Fitting a nanobody to a Hericiaceae lectin

The surface our nanobody covered, on a lectin from the Hericiaceae, was a patch of helix and loops beside a few strand residues, where aromatic rings lay among charged and polar side chains.

Here is the target: MAYTMNVRVYQRNTSDWYNLIEKAVYSEASWGLAFDEHVLRMTGSGTSGTLRFVNAAGNYFIVALGVHNYKPWLDIAIDLGPTDTCVKTHPEWYTDGTQRAEARWSQWNTVDRKDGKGATLNTYITKEADHQYWVNIVIG

And here is the starting binder: QLQLVESGGGLVQAGGSLRLSCTASGSVASMGWFRQGPGKEREFVAYISWLTGSTYYADSVKGRFTISRDNAKNTLYLQMNSLKSEDTAVYYCAAETVSRRGADVWGKGTRVTVSS

Structure prediction before any mutation:
């Protein structure tokens, strides 16, 4: 059963701009674009994608989203260094006993983070219909 | 082929207690409980790390339900106390194997009915 997550990115602090620099997937999934949305297409439950952002100061974060047990989950990994890529970090959501595994198993659909440098990061599902989900990422 | 068999469901009065069990036929990496109430979508209840024993709970059951494991019996438990009518549901055990993370393996469920 296929799933789609349509992701929009909003940035409120134009003086501290974040660029999307990496995308990755776990299992049978792919990223695409449709207008102003990043589209994660997933062939079934047990799949996920990650998006990695950085600002000019070298502050990194990763948004993770996927489907676990037929329901979506979201998380944000903060306070990352330049070598904490999506490829390196994505497996941590599938590592037993971690807080990231908690987000996936608990199917968190709203996540708020404040990193060590004061950046405010939010991600949440705004709409769902027929295995399609709309997700906002709000930076600032 | 991993199999999960739930047991322990039944009829109980509000305020009462039940203990659910789920036995896995093979190696598991992590296990959890989900439930589906009448006319509702299946929802997360509780999760336990098989390696560390760390637990997580849905807000609606925190303080009333306790998830636990017995590694020697390859068995997952859910102790449900202070039961409410809202807890009426089919309870499903779910697991991930060591070799296939992310893939959903489900039991057939056990019915819990909480009467007022």
């Amino acid at each position: 059963m296929a799933y789609t997550m349509n992701v929009r990115v909003y940035q409120r602090n134009t003086s501290d701009w974040y660029n999307l620099i990496e995308k990755a997937v776990y299992s049978e999934a792919s990223w695409g674009l449709a207008f102003d949305e990043h589209v994660l297409r997933m062939t079934g439950s047990g799949t996920s994608g990650t998006l990695r952002f950085v600002n000019a100061a070298g502050n990194y974060f990763i948004v993770a989203l996927g489907v676990h047990n037929y329901k979506p989950w979201l998380d944000i990994a903060i306070d990352l260094g330049p070598t904490d890529t999506c490829v390196k970090t994505h497996p941590e959501w599938y590592t037993d006993g971690t807080q990231r595994a908690e987000a996936r198993w608990s199917q968190w659909n709203t996540v708020d983070r404040k990193d060590g440098k004061g950046a405010t990061l939010n991600t949440y599902i705004t709409k769902e219909a027929d295995h399609q989900y709309w997700v906002n990422i709000v930076i600032g | 082929q991993l199999q999960l068999v739930e047991s322990g469901g039944g009829l109980v009065q509000a305020g009462g207690s039940l203990r659910l069990s789920c036995t896995a036929s093979g190696s598991v990496a992590s296990m959890g409980w989900f439930r589906q109430g009448p006319g509702k979508e299946r929802e997360f209840v509780a999760y336990i790390s098989w390696l560390t024993g760390s637990t997580y709970y849905a807000d609606s059951v925190k303080g009333r339900f306790t998830i636990s494991r017995d590694n020697a019996k390859n068995t997952l438990y859910l102790q449900m106390n202070s039961l409410k009518s809202e807890d009426t549901a089919v309870y499903y055990c779910a697991a991930e194997t060591v070799s296939r993370r992310g893939a959903d393996v489900w039991g057939k469920g056990t019915r819990v009915t909480v009467s007022s």

Numbering runs sequentially along each chain and follows no antibody scheme. Every structure, and every verdict on whether binding rose, fell or held, came from computation rather than measurement.

At the outset, binder residues S30, F34, F44, Y47 and E96 surrounded target W105, while Y47, S49, W50 and L51 hydrogen-bonded to target D96. A script chose the replacements, making each mutant from the best design so far, which we'll call the parent sequence.

1. We begin with Y47W and R101W. Binder Y47 bonded to target D96 and lay against W105, while binder R101 hydrogen-bonded to target Y26 and Y94. The change was predicted to hurt binding badly, so the parent sequence stayed. The mutant could not be placed reliably on the lectin; perhaps two bulky indoles were hard to accommodate.

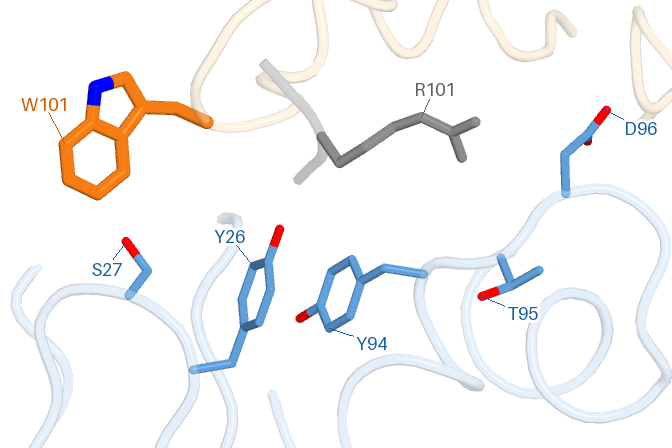
R101W laid onto the parent's pose near target Y26, Y94 and D96, with the old side chain gray, the new one orange and target residues blue. Each close-up shows one of several predicted models, with close polar atoms joined by dashes; the discussion ignores those that don't recur across predictions.

2. Next came W50R, G102Q and D104L. The backbone of binder W50 bonded to target D96, G102 grazed target S45, G46, Y94 and R104, and D104 bonded to the backbone of target N69. This mutant lost much of its predicted affinity and had no dependable pose. Leucine cannot make a side-chain hydrogen bond, which may have contributed.

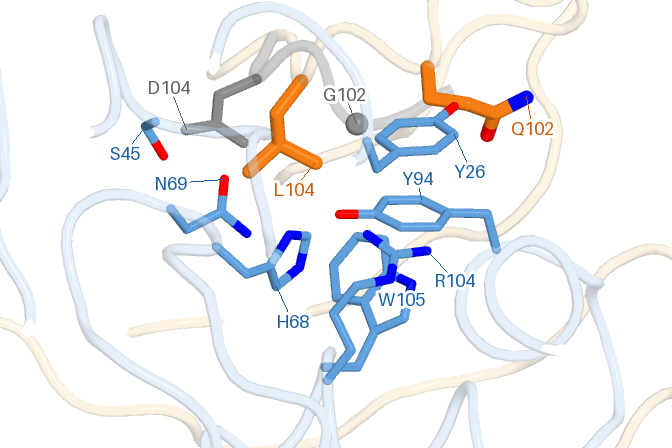
D104L and G102Q laid onto the parent's pose near target S45, N69 and Y94.

3. This mutant combined G32R, Y56R and G102L. Both binder glycines had only brushed the lectin, whereas Y56 bonded to the backbone of target T98 and rested on E102. With these replacements introduced, computed affinity fell sharply. No clear arrangement emerged, but large side chains in place of glycines could have crowded the interface.

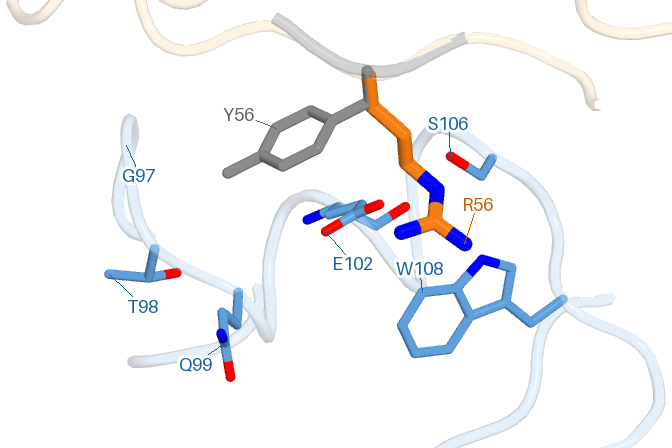
Y56R laid onto the parent's pose near target T98 and E102.

4. Now consider T52R and D104E. Binder T52 skimmed target D96 and G97, and binder D104 held the backbone of target N69. The change helped predicted binding, and both replacements entered the parent sequence. E104 now hydrogen-bonded to target S45 and H68 and to the backbones of G46 and N69. Binder R52 bonded to target D96 through its backbone, and binder S30 gained a bond there too. Glutamate's extra methylene plausibly brought the carboxylate within reach of more partners, though neither replacement was tested alone.

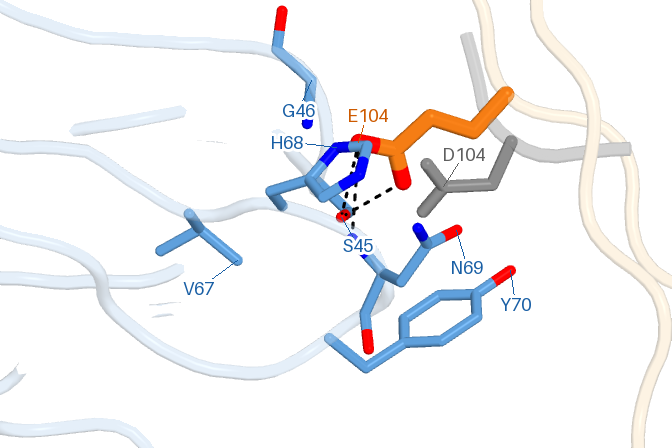
D104E beside target S45, G46, H68 and N69.

5. Y47R and G102Y replaced a binder ring lying against target W105 and a glycine just touching target S45, G46 and Y94. The mutant lost a great deal of modelled affinity. Its position was uncertain, so we can only suspect lost aromatic packing or crowding at the former glycine.

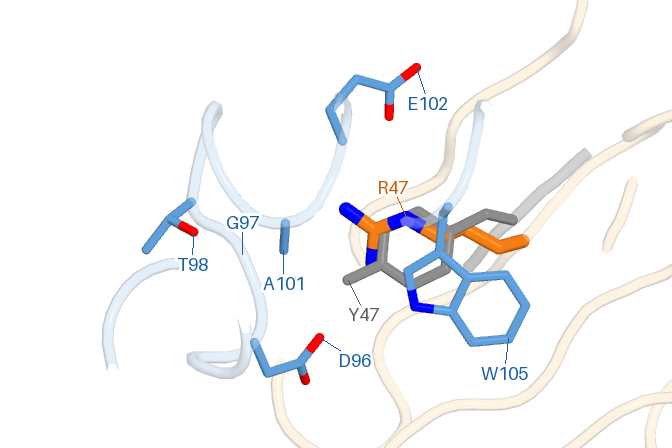
Y47R beside target D96, E102 and W105.

6. S30A, Y47L and E96D altered three binder neighbours of target W105. S30 also bonded to target D96, and E96 formed a salt bridge with target R104. With these introduced, expected affinity dropped steeply, and no trustworthy pose remained. Aspartate kept the charge but may have been too short for the bridge, while alanine gave up a hydroxyl.

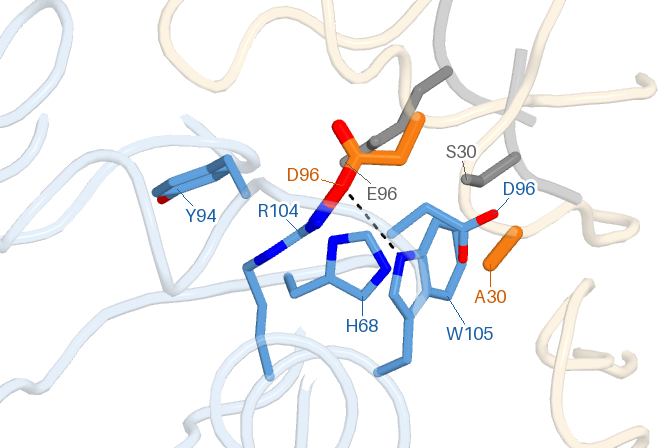
E96D and S30A beside target D96, R104 and W105.

7. Then came L51A and Y56E. Binder L51 lay against target D96 and bonded to it through the backbone; binder Y56 now bonded to the backbone of target G97 and leaned on E102. The change was computed to hurt binding severely. The new contacts were unresolved, but a glutamate beside target E102 could have been repelled.

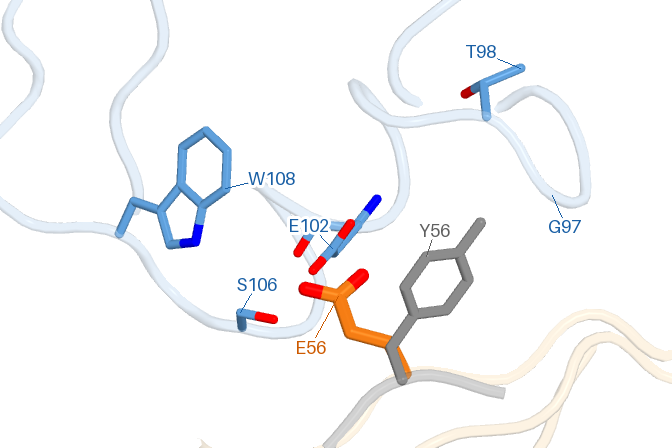
Y56E laid onto the parent's pose near target G97 and E102.

8. Take G32F, L51V and A94V. Binder G32 and A94 both lightly touched target W105, with A94 also near target N69, and L51 held target D96. This mutant's predicted affinity was far lower, with no settled pose. Added bulk may have taken space that the target's tryptophan needed.

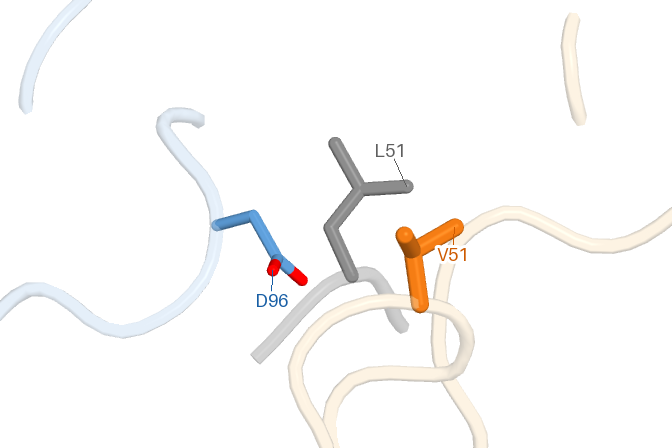
L51V laid onto the parent's pose near target D96.

9. W50Y, E96Y and G102A came together. Binder W50 had its backbone bond to target D96, E96 bridged to target R104, and G102 made only glancing contacts. With these introduced, modelled affinity fell a long way. The complex was poorly defined, and losing the charge opposite target R104 was one plausible cause.

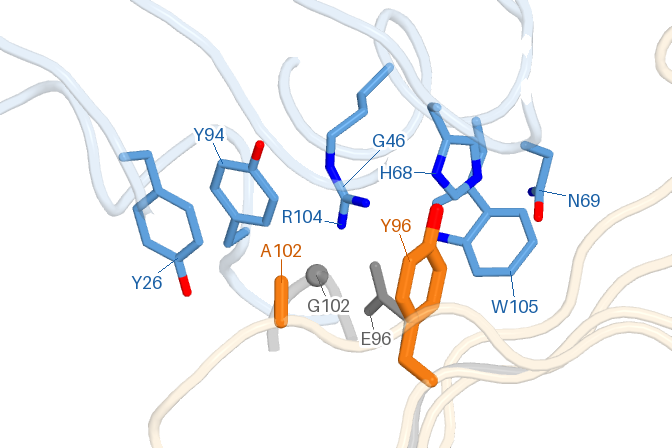
E96Y and G102A laid onto the parent's pose near target Y94, R104 and W105.

10. Y47L and E96L put leucines at two binder positions flanking target W105, one of them the partner of target R104. The change was expected to weaken binding greatly. No reliable geometry emerged, but a greasy side chain seemed a poor substitute for the ring, the charge or both.

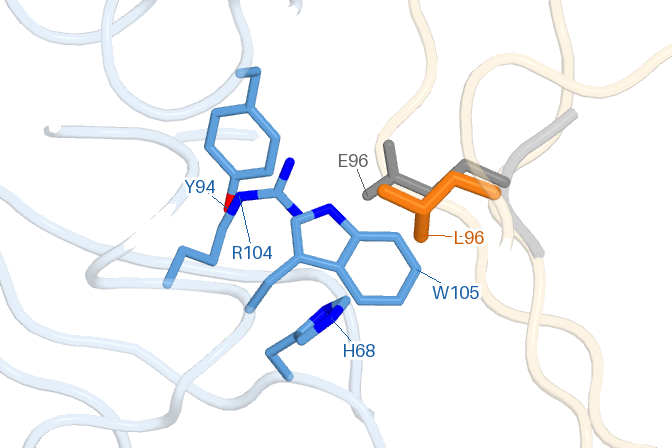
E96L laid onto the parent's pose near target R104 and W105.

11. W50K and E96I replaced binder residues that engaged target D96 through the backbone and target R104 through a salt bridge, respectively. The mutant suffered a large loss of computed affinity and could not be positioned with confidence. Isoleucine cannot pair with arginine's charge, which may explain part of that.

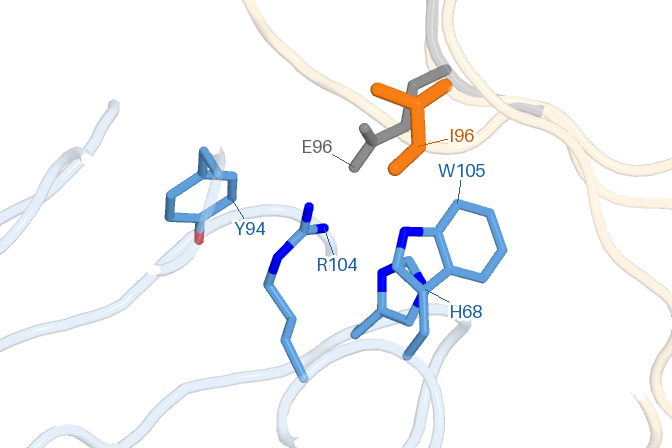
E96I laid onto the parent's pose near target R104 and W105.

12. We turn to A29S and R101P. Binder A29 had no lasting contact with the lectin, while R101 rested on target Y94 and bonded through its backbone to target Y26. With the pair introduced, predicted affinity rose, and both were carried forward. S29 still made no regular contact, and P101 kept the backbone bond but gave up the packing. The contacts did not explain the gain, although proline might have stiffened the loop in a useful shape.

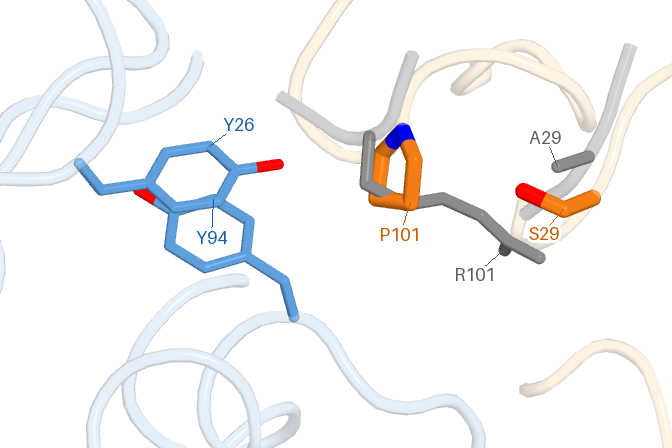
R101P and A29S, with target Y26 and Y94.

13. S30R and E96D changed two binder residues adjoining target W105, the partners of target D96 and R104 respectively. The change was predicted to hurt binding heavily, leaving no credible pose. Arginine may have been too long for its site, or aspartate too short for the bridge.

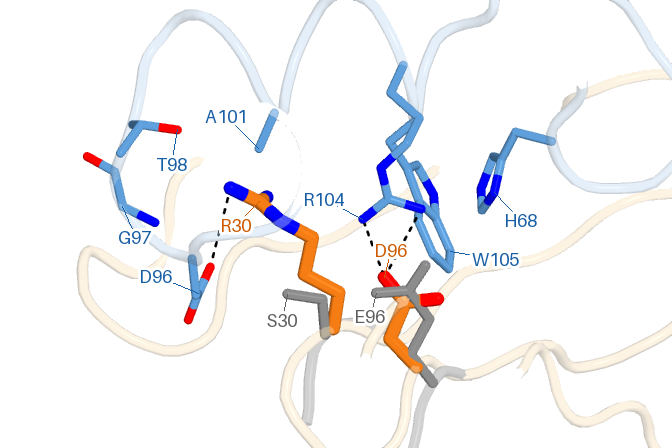
S30R and E96D beside target D96, R104 and W105.

14. Another mutant carried Y47G, S49H and E96M. Binder Y47 and E96 pressed against target W105, E96 paired with target R104, and S49 by now only grazed target D96 and G97. It lost much of its expected affinity, and its placement was unclear. Removing both a ring and a charge probably undermined the contacts around target W105.

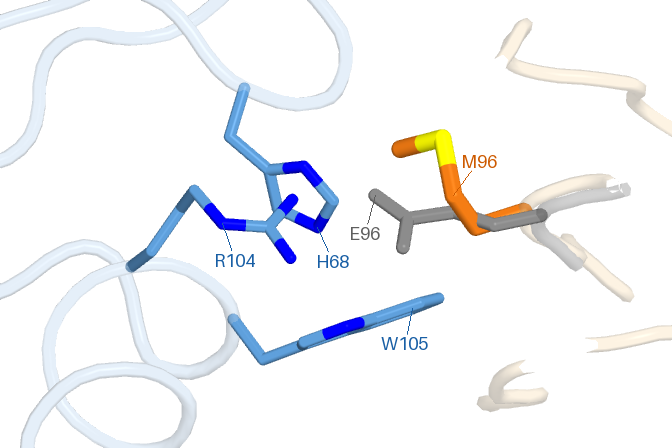
E96M laid onto the parent's pose near target H68, R104 and W105.

15. Now take S30H, L51S and Y56P. Binder S30 and L51 both bonded to target D96, S30 also touched target W105, and Y56 rested on target E102. With these introduced, computed affinity rose substantially, and all three joined the parent sequence. H30 stayed against target W105 and bonded to the backbone of target Y94. S51 added a side-chain bond to target D96 alongside its backbone bond, and P56 still touched target E102. Elsewhere, binder Y47 gained packing and S54 a hydrogen bond with target E102, and binder E41 met target K71. New polar contacts and smaller side chains at 51 and 56 may have allowed a closer fit, but no single replacement could be credited.

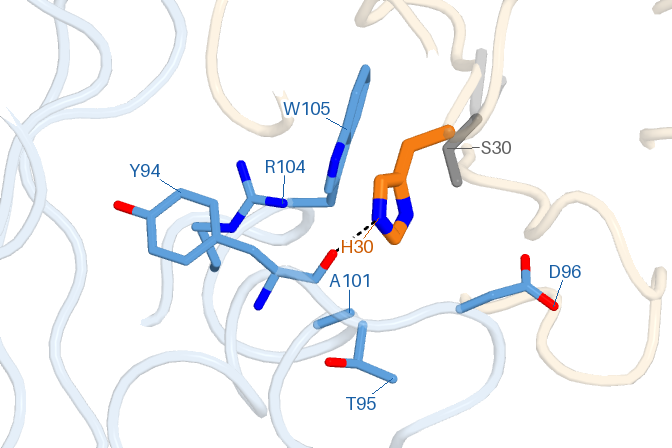
S30H beside target Y94, D96 and W105.

That mutant was the best overall, with a confidently modelled interface and far better predicted binding than the start. It carried A29S, S30H, L51S, T52R, Y56P, R101P and D104E.

Here is its sequence: QLQLVESGGGLVQAGGSLRLSCTASGSVSHMGWFRQGPGKEREFVAYISWSRGSTPYADSVKGRFTISRDNAKNTLYLQMNSLKSEDTAVYYCAAETVSRPGAEVWGKGTRVTVSS

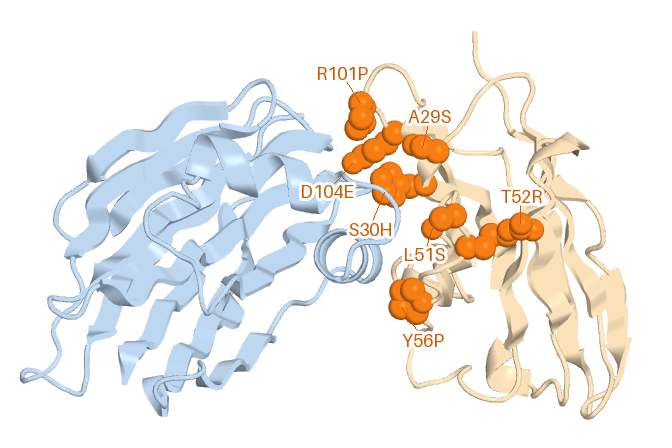
The whole final complex, with the target pale blue, the binder pale orange and side chains that differ from the start as orange spheres.

So what did this lectin want? The predictions favored a largely aromatic cradle for target W105, built from binder H30, F34, F44 and Y47, with a glutamate at binder position 96 reaching target R104. They favored hydrogen bonds to target D96 from the binder backbone at 50 and 51 and from a small hydroxyl side chain at 51, with binder S54 and P56 against target E102. Around target N69, they favored binder W106 and a glutamate at 104 long enough to reach target S45 and G46.

The predictions argued against replacing binder Y47, W50 or E96, or enlarging binder G32 or G102. Every mutant that did so fared far worse, although each carried several replacements, so these remain cautions. The favored course was to keep the cradle and its salt bridge, leave those glycines small, and add hydrogen bonds around them.